Scientist: The helical site on this target, a putative archaeal flagellar protein D/E from Halolamina pelagica, mixes greasy side chains with acidic ones. How does a minibinder cover the former without stranding the charges away from water?

The target sequence is MLLETIPDGYAGEVLVMEWLATLMERSGPAGAFRAVDYYENVGWISPTVEQRLVDVIGGPALDVFVDPTQPREPTAEEHAVSHEYLRVMARMNEI

The starting binder is SPKEQSPEIIEKFRKDIFDIGLNEEQADILIKKHEEQVGKGTYIEEDENGNNKYIINGKEISISFFLYYYYRFLSEEDKAIILQ

The two are predicted to dock like this:
């Protein structure tokens, strides 16, 4: 398990918003939902973290950053970027 | 708009930023960015109770997401200060 909980405080919220906005700009909400489901299935994130991310993806806040005309599957490179965000947040939880 | 720039609204905005756990330096950075971006699809208005409502492109959103909107336009140095 790489990330069991989102870091407390605004810094954790910003990292989640930045990560998911980047992912949704490239893959759209459908691609982002599939990505976070995959991350839970492979044990990168806990079910609690997955649910939090699903709520953010489905919420209204990130609509302003999404281009709805360009949904696609995330690439291996985008998954590597996701892994780096998770590593950073896991490190924040250890401090 | 003159309403968005009133000292009263800015002081309430500052208080709301403190309430989510940011410090004075972080608040100053985000408020300055807000003042630079006035009239570009973001604004603050008062609700019926006198509390601030935060709006992007006609949608009411949380202060956390409102501040993230400005965070994206910060220099790398200022971003690091927000993430301390």
């Amino acid at each position: 398990m790489l990330l069991e909980t989102i870091p407390d405080g605004y810094a954790g919220e910003v990292l989640v918003m930045e990560w998911l906005a980047t992912l949704m700009e490239r893959s759209g909400p459908a691609g982002a939902f599939r990505a976070v489901d995959y991350y839970e299935n492979v044990g990168w994130i806990s079910p609690t973290v997955e649910q939090r991310l699903v709520d953010v993806i489905g919420g209204p806040a990130l609509d302003v950053f999404v281009d709805p005309t360009q949904p696609r599957e995330p690439t291996a490179e985008e998954h590597a970027v996701s892994h780096e965000y998770l590593r950073v947040m896991a490190r924040m939880n250890e401090i | 708009s003159p309403k968005e720039q009133s000292p009263e609204i800015i002081e309430k905005f500052r208080k709301d930023i403190f309430d989510i756990g940011l410090n004075e330096e972080q608040a100053d950075i985000l408020i300055k960015k807000h003042e630079e971006q006035v009239g570009k699809g973001t604004y603050i208005e008062e609700d019926e109770n006198g509390n601030n409502k935060y709006i992007i492109n006609g949608k009411e959103i949380s202060i956390s997401f409102f501040l993230y909107y400005y965070y994206r336009f910060l220099s790398e140095e200022d971003k690091a200060i927000i993430l301390q």

Colleague: All the structures and outcomes here are computed, and none has been measured. Initially, the binder's Ile20, Leu22, Leu67 and Ile82 gather around target Tyr10. Its third helix lays Phe65, Tyr68 and Tyr71 across the site, while its Lys59 pairs with target Asp63. Each design is compared with the parent, the best so far.

Scientist: What do the binder mutations I55Y and Y68F do?

Colleague: The design ranks better and becomes the parent. Phe68 keeps the backbone hydrogen bond to target Tyr10 and adds packing on Ala21. Losing the hydroxyl plausibly suits this nonpolar patch, though Tyr55, with no steady target contact, could also contribute.

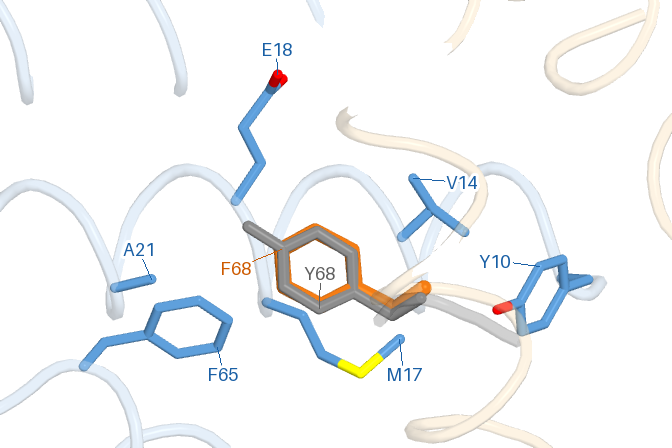
Y68F near target Tyr10, Met17 and Ala21, with the old side chain gray, the new one orange and target residues blue. Each close-up shows one of several predicted models, with close polar atoms joined by dashes; only those that persist from model to model count as bonds in the text.

Scientist: And L22H, F65M and Y71R?

Colleague: They rank far worse, with no reliable pose. Leu22 and Tyr71 cover target Tyr10 and Val14 in the parent, and more polar replacements may suit those surfaces poorly.

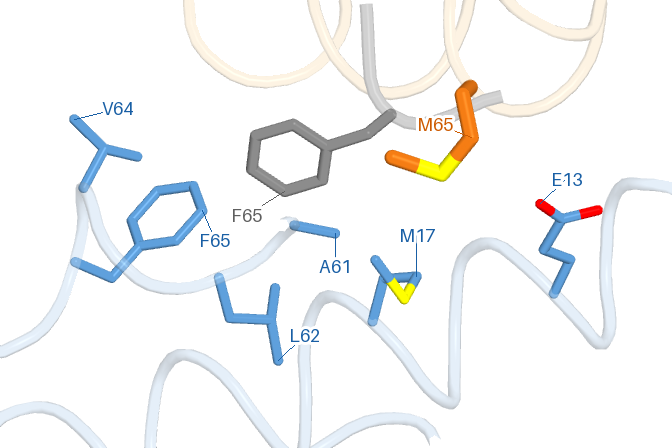
F65M beside target Met17, Ala61 and Phe65.

Scientist: What about L22F with Y71L?

Colleague: Binding is far less likely, by the model, and the binder cannot be placed with confidence. Both replacements are hydrophobic, so shape probably matters too around target Tyr10 and Val14.

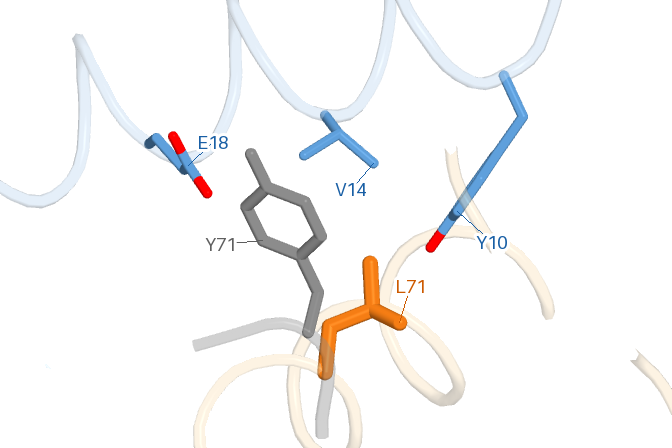
Y71L near target Val14 and Glu18.

Scientist: How do I20V and L83F fare?

Colleague: They underperform badly in silico, leaving the pose uncertain. Valine shortens a side chain that touches target Tyr10, while phenylalanine may crowd Ala11, Val14 and Leu15, where the parent's Leu83 sits.

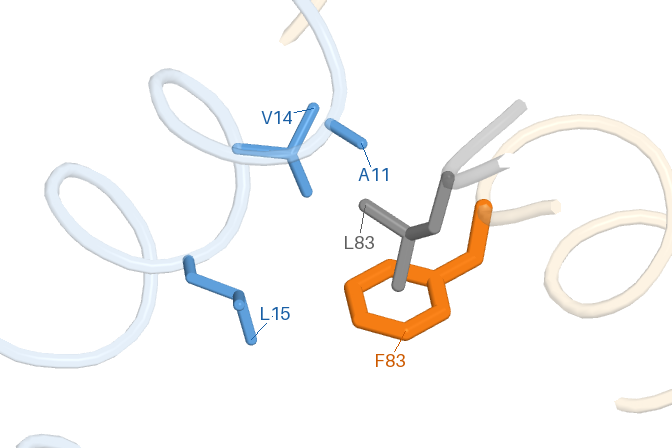
L83F by target Ala11, Val14 and Leu15.

Scientist: Suppose we make I20D, I56Y and F68Y.

Colleague: That is far inferior by the score, with no dependable structure. Aspartate puts charge where Ile20 meets target Tyr10, a likely cost. Ile56, which grazes target Val64, also grows, and position 68 regains its hydroxyl.

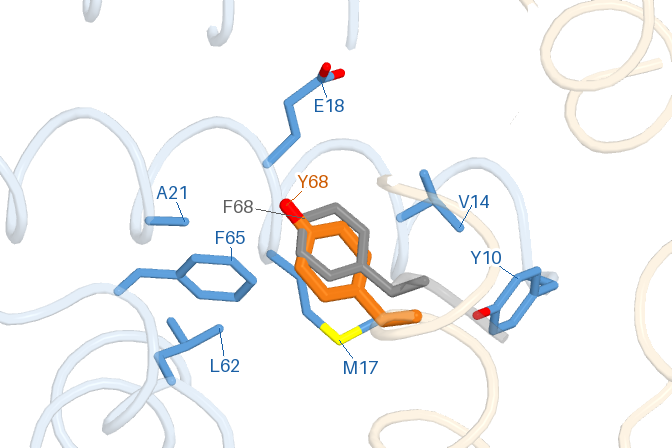
F68Y among target Val14, Met17, Ala21 and Leu62.

Scientist: And I56M, F65L and Y71H?

Colleague: These rank worse. Met56 packs against target Val64 and His71 still touches Val14, but Leu65 retains only Ala61 from the old ring's broad footprint. Binder Ser64 also loses its backbone hydrogen bond to Tyr10.

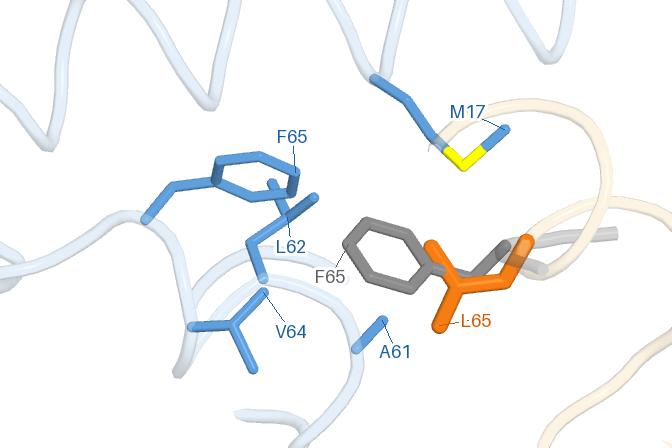
F65L near target Met17, Ala61 and Leu62.

Scientist: What happens with N52L, F65V and F73K?

Colleague: They are expected to enhance affinity greatly, and all pass into the new parent. Val65 touches target Ala61 and Phe65, while binder Ile56 settles on Val64 and Phe68 reaches Val14. Perhaps the compact valine lets its neighbours seat better. Positions 52 and 73 make no steady target contact, but their share cannot be separated.

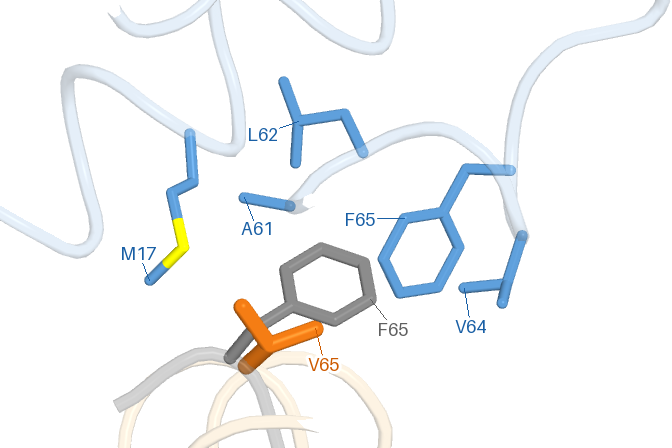
F65V beside target Ala61, Leu62 and Phe65.

Scientist: How about S64H with R72F?

Colleague: The pair underperforms in silico. His64 keeps serine's hydrogen bonds to target Tyr10 and Glu13 and adds packing. Phe72, however, trades arginine's salt bridge with Glu25 for contact with target Phe65, possibly a poor exchange.

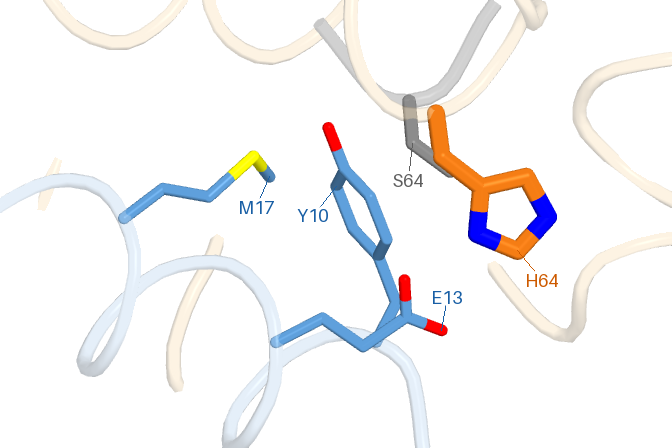
S64H next to target Tyr10 and Glu13.

Scientist: And V65L, F68M and Y71H?

Colleague: The design ranks far worse, and no convincing pose emerges. The parent's Phe68 spans target Val14, Met17, Glu18, Ala21, Leu62 and Phe65. Flexible methionine may not replace that flat ring, especially with both neighbours altered.

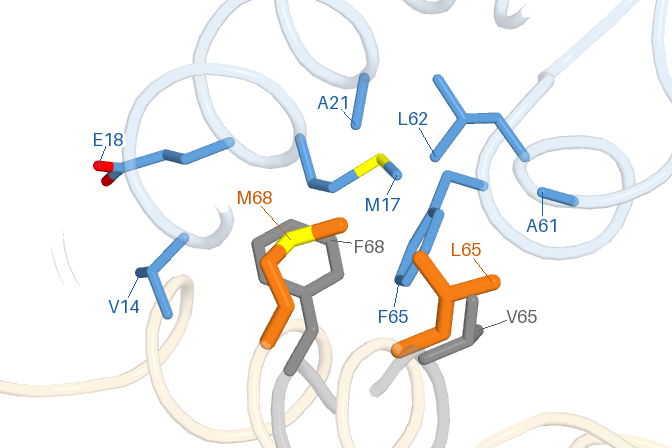
F68M and V65L near target Met17, Ala21, Ala61 and Phe65.

Scientist: What do L22Y and R72H give?

Colleague: A large drop in predicted affinity. Tyr22 still contacts target Tyr10, but binder Ser64 loses its backbone bond there. His72 rests on target Phe65 without the Glu25 salt bridge, as might be expected of a shorter, mostly neutral side chain.

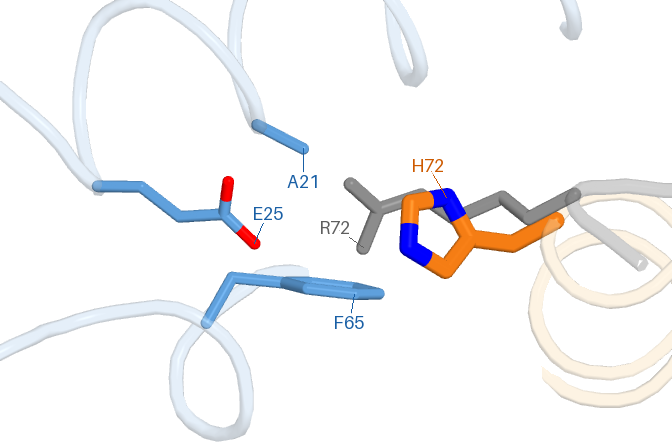
R72H near target Glu25 and Phe65.

Scientist: And V65F with R72I?

Colleague: By the score, that is far inferior. The restored ring reaches target Met17 and Leu62, but binder Phe68 loses Val14 and Leu62, suggesting the rings compete for space. Ile72 also forfeits the Glu25 salt bridge.

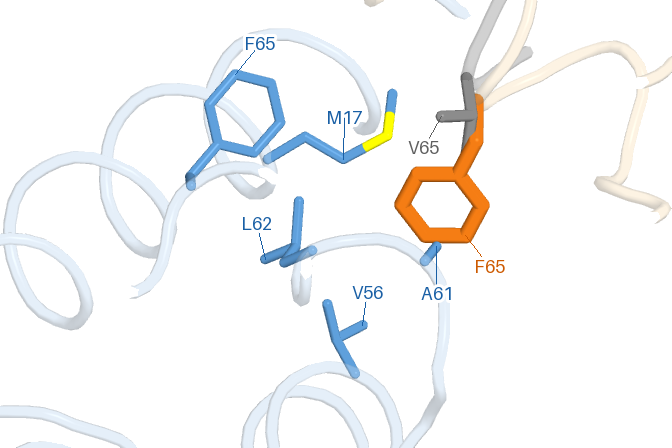
V65F beside target Met17, Ala61 and Leu62.

Scientist: What about L67M and L83V?

Colleague: This design outperforms the parent in silico and replaces it. Met67 stays on target Tyr10, Val83 keeps Leu15 but releases Ala11, and binder Arg72 adds packing on target Phe65. A subtly better fit is possible, but the contacts do not clearly explain the gain.

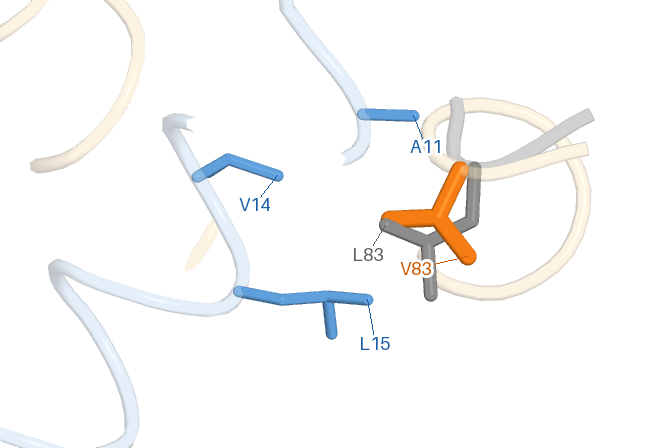
L83V by target Ala11, Val14 and Leu15.

Scientist: How do F68M and V83F compare?

Colleague: They are much less likely to bind, by the model, which finds no trustworthy pose. The central ring disappears while a bulky one appears where Val83 meets target Leu15. Either could disrupt the fit.

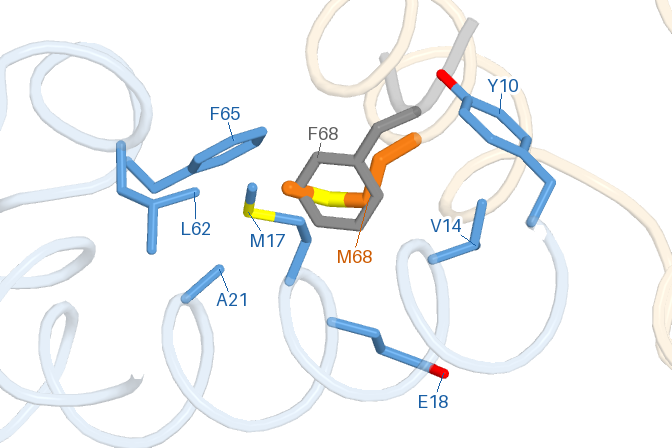
F68M among target Val14, Met17, Ala21 and Leu62.

Scientist: And Y71L with I82L?

Colleague: They rank far worse. Leu71 keeps target Val14 but loses Glu18, and Leu82 slips off Tyr10, hinting that branching matters even between isomers. Binder Phe68 also loses Ala21 and Leu62, and Lys79 its salt bridge with Glu18.

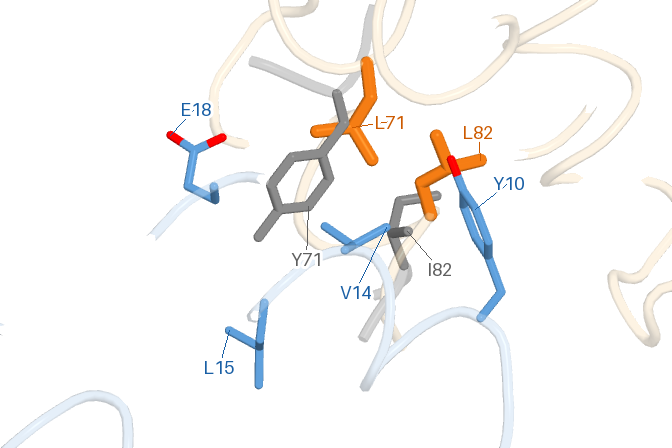
Y71L and I82L near target Tyr10, Val14 and Glu18.

Scientist: What comes of M67L, F68Y and K79R?

Colleague: They are expected to reduce affinity sharply. Leu67 still meets target Tyr10, but Tyr68 loses Ala21 and Leu62. Arg79 only brushes Glu18, so conserving the charge does not conserve lysine's salt bridge.

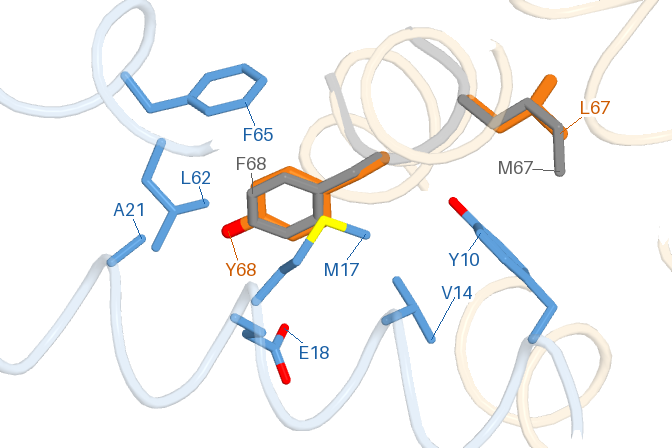
F68Y and M67L near target Tyr10, Ala21 and Leu62.

Scientist: Consider F68Q, Y71F and K79Q.

Colleague: That design underperforms heavily in silico and has no reliable placement. Gln68 brings a polar amide to a largely greasy patch, Phe71 lacks the hydroxyl, and Gln79 cannot form a salt bridge with target Glu18. Any of these might contribute.

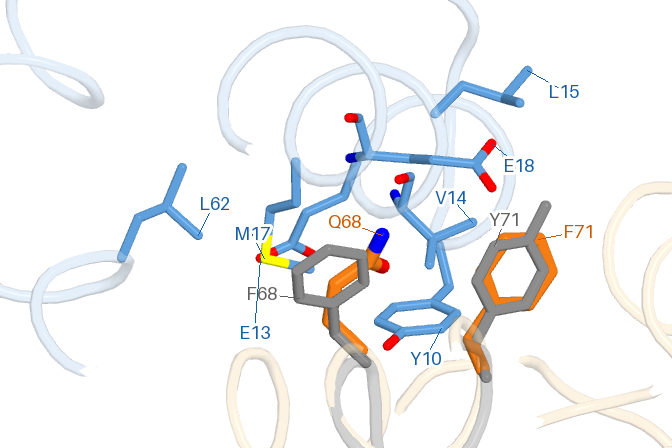
F68Q and Y71F, laid onto the parent's pose, near target Val14, Met17 and Glu18.

Scientist: And S64W with V65K?

Colleague: The result ranks far worse, its pose unresolved. Tryptophan may be too large where serine bonds to target Tyr10 and Glu13, and lysine puts a charge where valine touches Ala61.

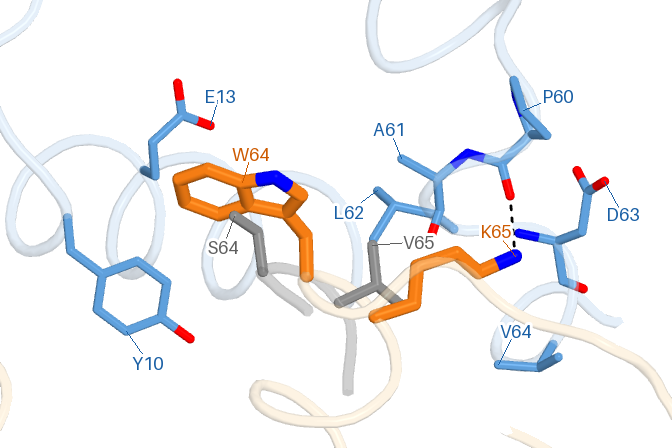
V65K and S64W near target Tyr10, Glu13 and Ala61.

Scientist: What about F68Y with V83L?

Colleague: It is inferior by the score. Leu83 touches more of the target, adding Ala11 and Val14, but Tyr68 again loses Ala21 and Leu62. The salt bridges to Glu18 and Glu25 vanish too. The hydroxyl may shift the ring, though both mutations could matter.

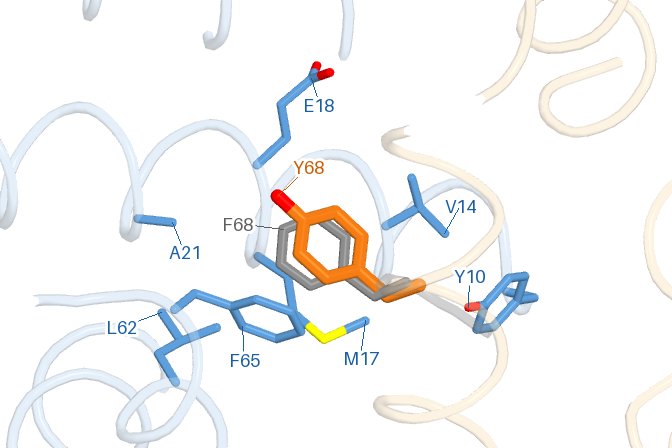
F68Y beside target Met17, Ala21 and Leu62.

Scientist: And K59L, I82D and V83M?

Colleague: Binding becomes far less likely, by the model, with no credible pose. Leu59 cannot pair with target Asp63, Asp82 puts charge where isoleucine covers Tyr10, and Met83 lengthens the side chain facing Leu15.

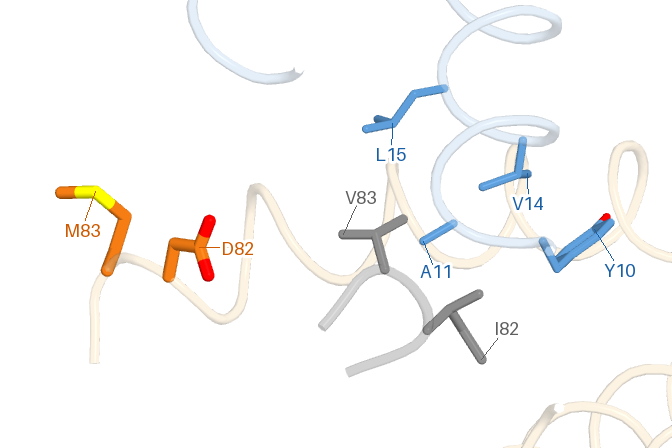
V83M and I82D, laid onto the parent's pose, near target Tyr10 and Leu15.

Scientist: Which design is best overall?

Colleague: The one carrying N52L, I55Y, F65V, L67M, Y68F, F73K and L83V. It ranks far better than the start, with a confidently predicted interface.

Its sequence is SPKEQSPEIIEKFRKDIFDIGLNEEQADILIKKHEEQVGKGTYIEEDENGNLKYYINGKEISISVFMFYYYRKLSEEDKAIIVQ

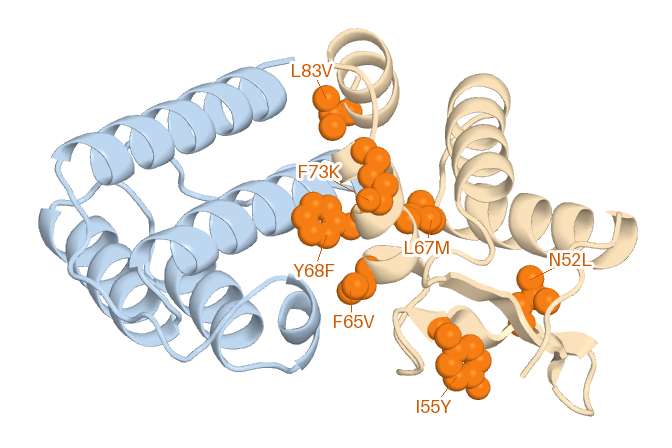
The final complex, with the target pale blue, the binder pale orange and side chains that differ from the start as orange spheres.

Scientist: So what does this target want from a binder?

Colleague: The predictions favor a closely fitted nonpolar centre with charged partners around it. Binder Phe68 spans the patch around target Met17, flanked by compact Val65 on Ala61 and Tyr71 on Val14 and Glu18. Ile20, Leu22, Met67 and Ile82 surround target Tyr10, small Ser64 hydrogen-bonds to Tyr10 and Glu13, and Val83 meets Leu15. Binder Lys59, Arg72 and Lys79 pair with target Asp63, Glu25 and Glu18, respectively.

The predictions argue against charge in the cluster around Tyr10, extra bulk at binder positions 64, 65 and 83, replacing Phe68 or Tyr71, and breaking the salt bridges. Because mutations always come in groups here, each individual preference remains an inference.